The target was a carrier domain-containing protein from Actinomycetes.

Target sequence: MAQDATARTDEITEKVTSFIRERFLDGDPQGELDETTPLLEWGVLNSLNTVVLLNYVRTDLGVTVPPRKINARDLKNIRNISEMIRKIAAESAA

Starting nanobody sequence: QVQLQESGGGSVQAGGSLKLSCAASGRFFRSLVIGWFRQAPGQDREFVATISKSGSTDYADSVKGRFTISRDNAKNTGYLQMNSLKPEDTAVYYCAANFQYPSDDESYYNYWGQGTQVTVSS

Co-folded model of the target and the binder:
Amino acid sequence: MAQDATARTDEITEKVTSFIRERFLDGDPQGELDETTPLLEWGVLNSLNTVVLLNYVRTDLGVTVPPRKINARDLKNIRNISEMIRKIAAESAA
Amino acid sequence: QVQLQESGGGSVQAGGSLKLSCAASGRFFRSLVIGWFRQAPGQDREFVATISKSGSTDYADSVKGRFTISRDNAKNTGYLQMNSLKPEDTAVYYCAANFQYPSDDESYYNYWGQGTQVTVSS
């Protein structure tokens, strides 16, 4: 097939999870991170390292997230972050 | 969510030693920064010591050389060894934690224990 949107969707979640695990949670060797872990509520994610995450998303996934489009709901956990990225990526497709 | 429980407080004569423990429950202990703060009656809460995820430490000038902060990631526990105690060390000692930075500013710490009393008599 010329394109598999499901495979791209899975890749976004995988890459975001891996980045958060390695960059913010020291590799999470006990495997405690999941896509519903409340990153903002627990203080794993904050305003400063959100910028680090979004820069990674821009450079590695090719998705530019405007700061004004971001809110606490979208940053709550990996599931919501991934959904935000997918939505912006779909809006940018021609 | 992370919960913290202090233990090891008590009364000791000046020049004595105590070791405080801070047991953490919840996820991601290896990623926590641990801090110790203290509050004497009628005083603001003040910074004592902090230890980063990687084990780097910092201390208030008033305790430097006498207190040692440490951590045991296998036991999900932080420690404050307090030596050469003085009456002015008398306070409630609080364990604190955050996922971000070692800091002497209490506003950076998201999680707090209930406190444990340390009393140093002359």

All structures and binding outcomes here were predicted by computation, with no measured affinities behind them.

The first variant, Y101E + Y111F (numbered sequentially along the chain), was predicted to strengthen binding and replaced the starting design as the reference. In the binder's CDR3, Y101 had only grazed target L48, and E101 found no lasting partner. F111 kept the ring against target W42 but lacked the hydroxyl that had hydrogen-bonded to its backbone. That bond appeared dispensable, although neither mutation could be credited alone.

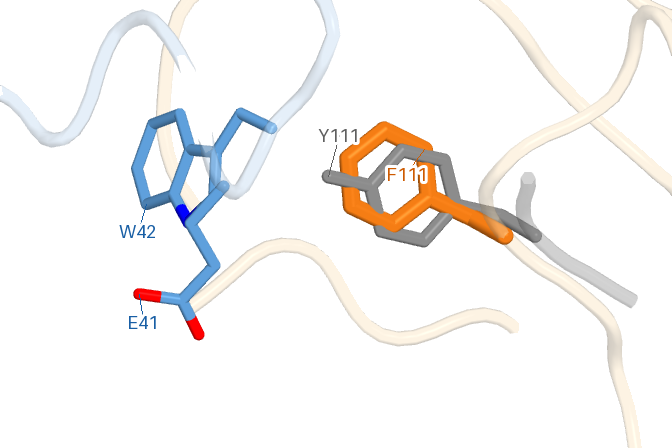
Y111F beside target E41 and W42, with the old side chain gray, the new one orange and target residues blue. Throughout, dashed lines are the polar contacts of just the one model drawn; the text goes by what most predictions agree on, which may be fewer bonds.

R27L + F99Y strengthened predicted binding and became the reference. In CDR1, leucine gave up arginine's polar bonds to target E32, D34 and T37 but kept a nonpolar contact with W42. In CDR3, Y99 still lay against target W42 and V44, and exchanged L25 for G43. Covering this hydrophobic patch may have mattered more than the lost bonds.

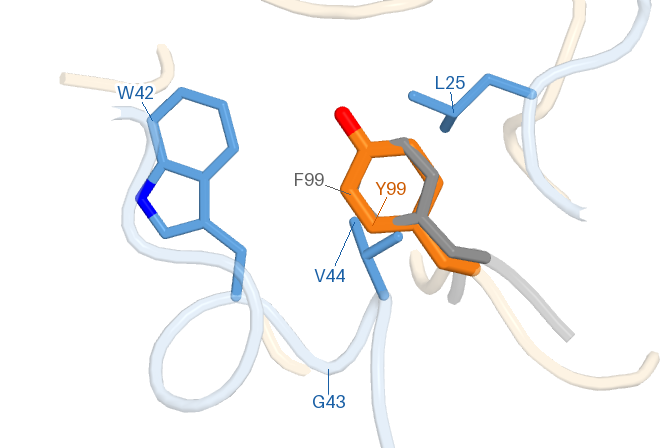
F99Y with target L25, W42, G43 and V44.

S31T + Y99R was predicted to weaken binding greatly. Binder S31, in CDR1, had hydrogen-bonded to target D26 and the backbone of L25, while binder Y99 had covered the W42 patch. The variant could not be placed reliably, so crowding by threonine's methyl group and an unwelcome charge on the patch both remained conjectures.

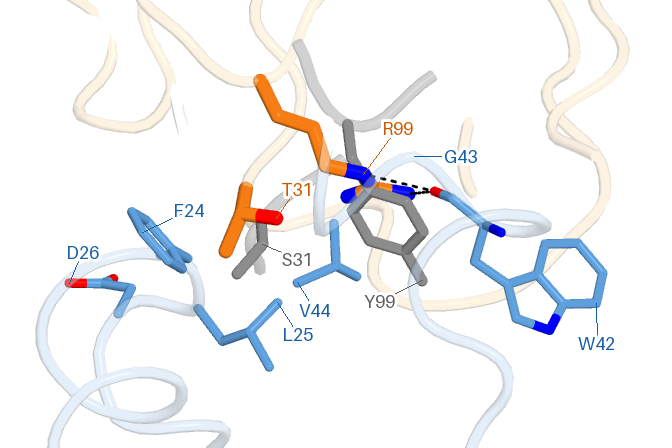
S31T + Y99R with target F24, L25, D26, W42, G43 and V44.

With F28A + S31W, predicted binding weakened sharply, and no dependable complex emerged. Binder F28, in CDR1, had nestled among target L25, D28, E32, L33, T37 and W42. Alanine probably left that space empty, while tryptophan put a bulky ring where serine had made close hydrogen bonds.

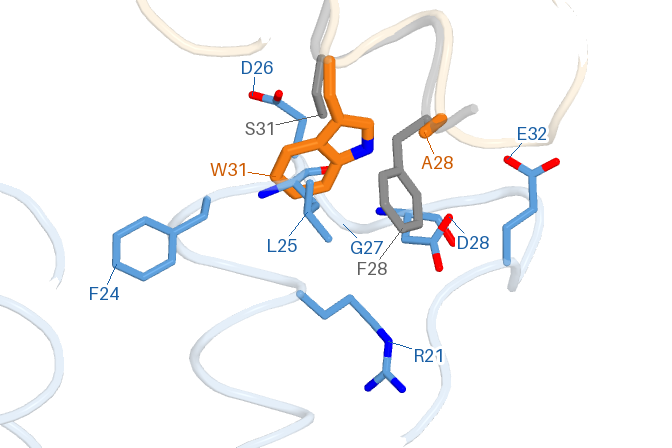
F28A + S31W overlaid on the reference pose, near target L25, D26, D28 and E32.

Binding was expected to be far weaker for F28Y + Y99F, whose position on the target was uncertain. Earlier designs had accommodated binder F99, so suspicion fell on Y28, whose hydroxyl might not fit among target L25, L33 and their neighbours. The paired change could not prove this.

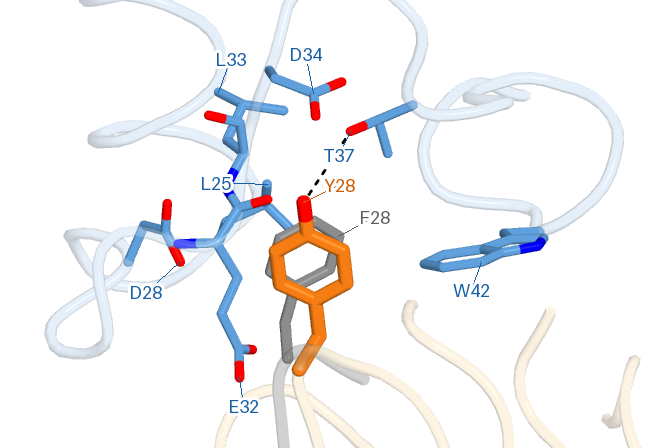
F28Y among target L25, D28, E32, L33, T37 and W42.

L27I + S31T greatly weakened predicted binding and left the bound arrangement unresolved. Both CDR1 mutations introduced branching next to the backbone. This might have disturbed the loop, its contact with target W42, or its hydrogen bonds to target L25 and D26.

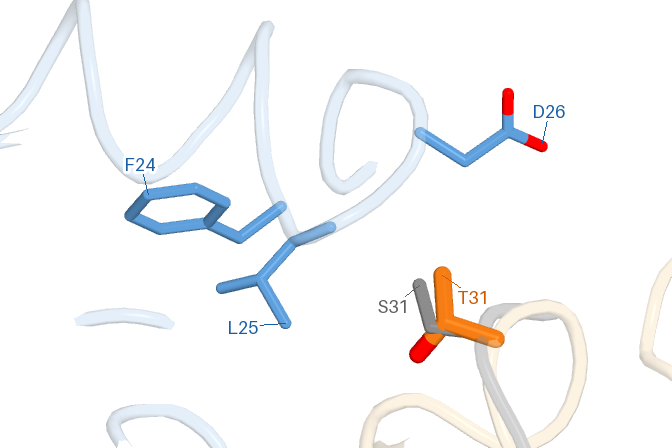
S31T beside target F24, L25 and D26.

G26R was predicted to strengthen binding and was carried into the reference. The CDR1 arginine only brushed target E32 and W42, but binder F28 regained a backbone hydrogen bond to E32 that had disappeared with R27L + F99Y. Replacing flexible glycine may have steadied the loop, and a positive charge plausibly suited the acidic surface nearby.

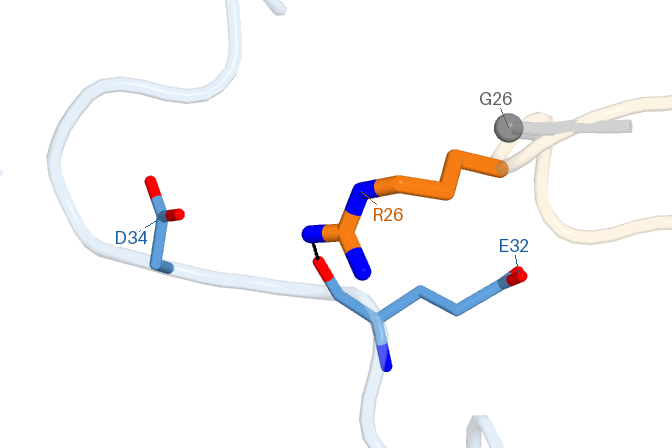
G26R near target E32 and D34.

For S31Y + F111T, the prediction was much weaker binding, without a trustworthy structure. Tyrosine was probably too large for serine's place beside target L25 and D26, while threonine removed a ring from target W42. Either change could have been responsible.

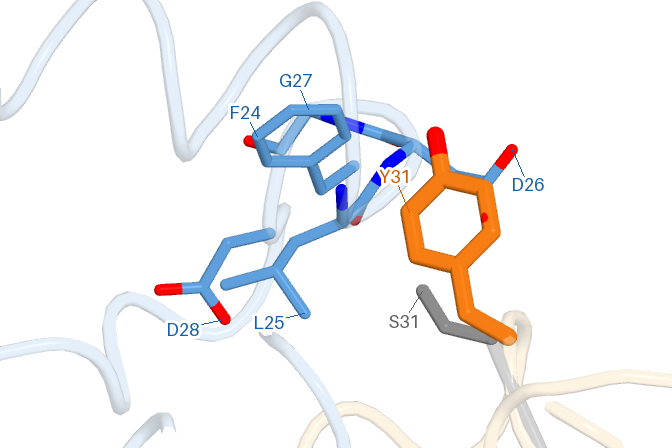
S31Y overlaid on the reference pose, with target F24 through D28.

N110V, in CDR3, was predicted to weaken binding severely. Asparagine had made only glancing contact with target E41 and W42, and the variant had no reliable placement. Such light contacts did not explain so large a loss.

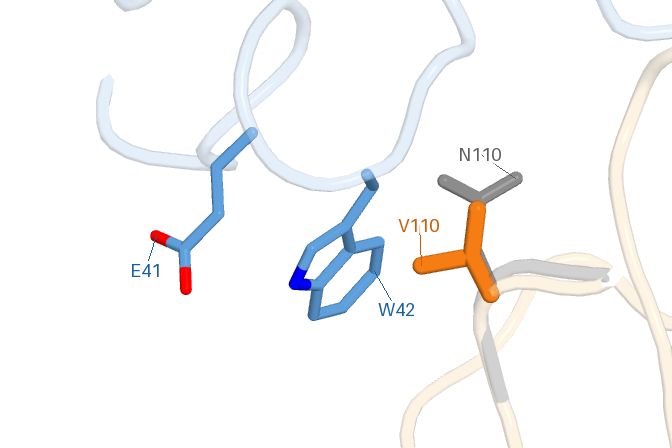
N110V overlaid on the reference pose, beside target E41 and W42.

Modelled binding strengthened with N98Q + Y108L, which became the reference. Neither CDR3 position held a steady contact with the target before or after, but binder N110 now rested against target W42. An indirect effect on loop shape was a possible explanation.

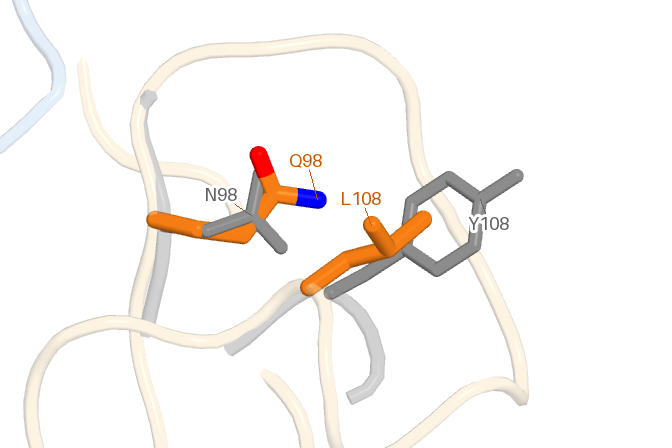
N98Q + Y108L, with no target residue near enough to be drawn.

R26G + N110R was predicted to weaken binding. Binder G26 formed a backbone hydrogen bond with target E32, and binder R110 bonded to the backbone of target E41 in place of asparagine's packing against W42. The new bonds apparently did not repay the loss of that packing, of binder R26, or of both.

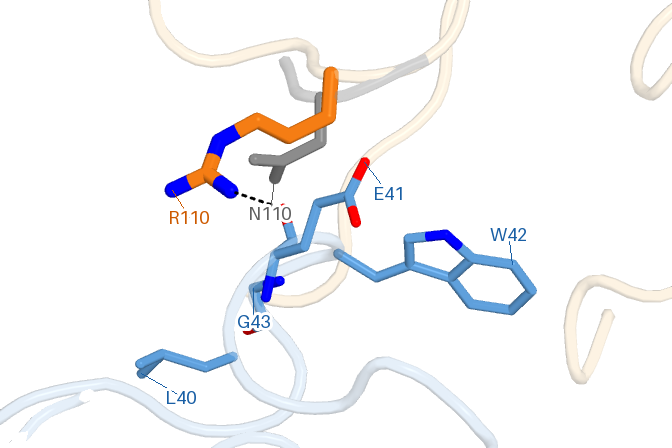
N110R with target L40, E41, W42 and G43.

S31E weakened predicted binding by a wide margin. Glutamate still touched target L25, but lost serine's hydrogen bonds and placed a negative charge beside target D26. Binder K53 lost its salt bridge to D26, although binder R30 gained one. Charge repulsion probably compounded the missing hydrogen bonds.

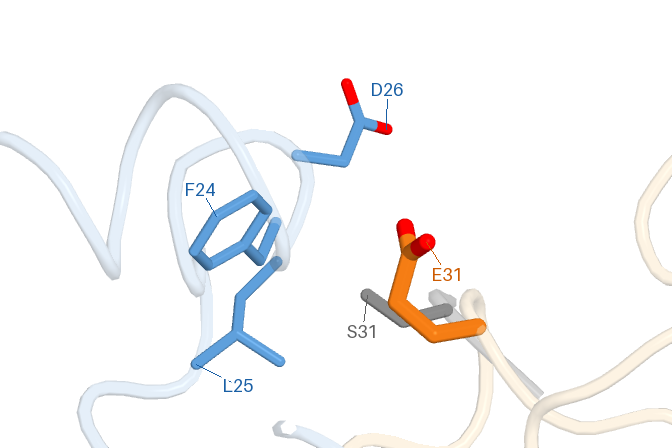
S31E beside target F24, L25 and D26.

Much weaker binding was predicted for R26Y. Tyrosine still skimmed target W42 but no longer reached E32, and binder R30 lost its packing against target D26. These small changes hardly accounted for the result, though it fitted a role for positive charge near the acidic surface.

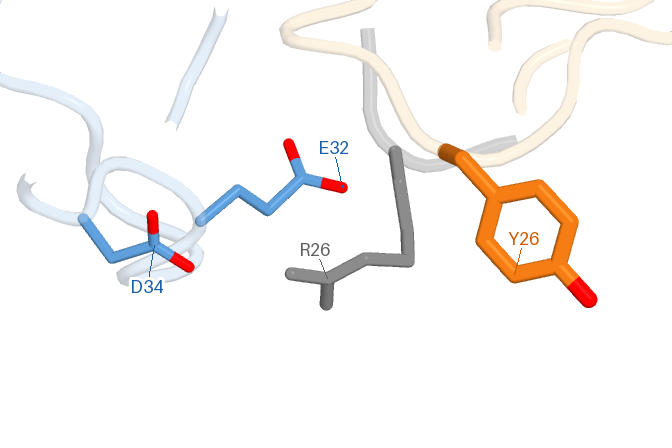
R26Y near target E32 and D34.

Y99F was predicted to weaken binding. The ring retained target W42, G43 and V44 and added L25. Elsewhere some contacts formed, but binder N76, in the framework, lost its hydrogen bond to target Q30, and binder R30 no longer lay against target D26. The tyrosine hydroxyl may therefore have helped to seat the binder as a whole.

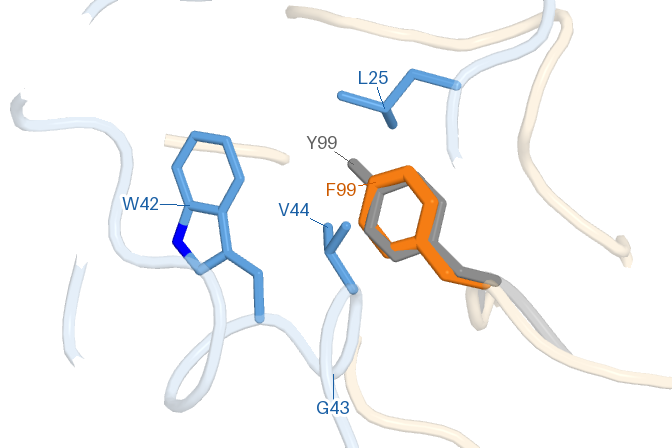
Y99F with target L25, W42, G43 and V44.

With R26E + Y99S, computed binding weakened greatly and no convincing complex was found. Glutamate reversed the charge near target E32, and serine removed the ring that had covered target W42, G43 and V44. Both were plausible penalties, but their shares were unknown.

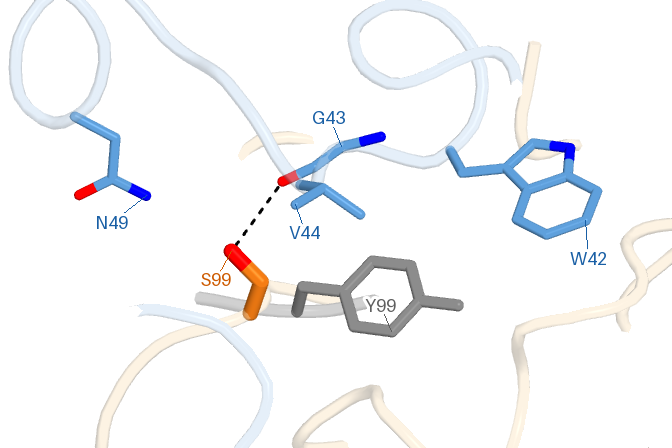
Y99S with target W42, G43, V44 and N49.

L27V + F29W was expected to weaken binding substantially, and its bound geometry remained uncertain. The shorter valine may have reached target W42 less well. Binder F29 had scarcely met target E32, so any harm from tryptophan might have come through the shape of CDR1.

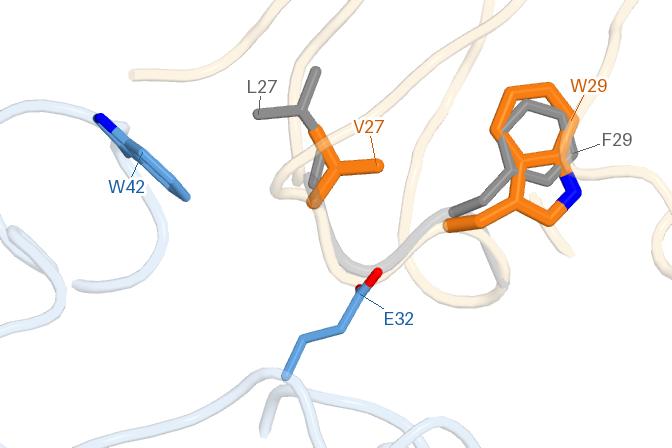
L27V + F29W overlaid on the reference pose, near target E32 and W42.

Predicted binding was far weaker with R26N + F111L. Binder N26 settled against target W42, but binder L111 only grazed that residue and binder L27 lost its packing there. Binder F28 also lost its contact with target D28 and its backbone bond to E32. New contacts elsewhere seemingly could not offset the loss of the charge, the ring, or both.

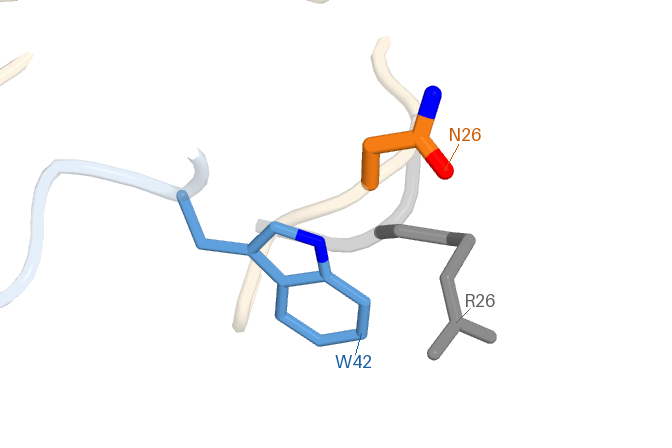
R26N beside target W42, with the reference binder overlaid on the variant's pose.

K53H, in CDR2, was predicted to weaken binding drastically and gave no reliable bound structure. Lysine had lain against target D26 and formed a salt bridge with it. Histidine, shorter and mostly uncharged at neutral pH, probably could not maintain that pairing.

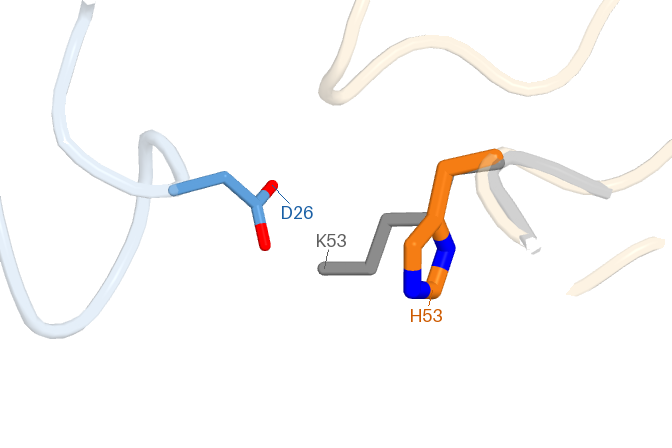
K53H overlaid on the reference pose, beside target D26.

The best design was therefore the reference established by N98Q + Y108L. It carried G26R + R27L + N98Q + F99Y + Y101E + Y108L + Y111F and was predicted to bind far more strongly than the starting nanobody, through a confidently modelled interface.

Final sequence: QVQLQESGGGSVQAGGSLKLSCAASRLFFRSLVIGWFRQAPGQDREFVATISKSGSTDYADSVKGRFTISRDNAKNTGYLQMNSLKPEDTAVYYCAAQYQEPSDDESLYNFWGQGTQVTVSS

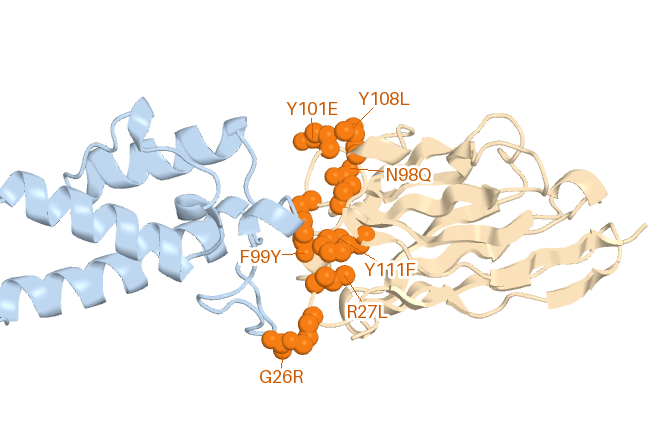
The final complex, with the target pale blue, the binder pale orange and side chains that differ from the start as orange spheres.

The predictions favored a binder that surrounded target W42 with L27, F28, Y99, N110 and F111. Binder F28 also reached across to target L25 and L33, and tyrosine was preferred to phenylalanine at binder position 99. Target D26 was best served by a small hydrogen-bonding serine at binder position 31 and a long, positive lysine at 53. Arginine was favored at binder position 26, near the target's acidic surface. Binder Q100 supplied hydrogen bonds to target G43 and N46, but was never varied.

Single mutations argued against an acid at binder position 31, histidine at 53, tyrosine at 26 and valine at 110. Paired mutations suggested, less certainly, avoiding replacements for F28, bulk at 31, branching next to the backbone at 27 or 31, and loss of the aromatic rings at 99 and 111.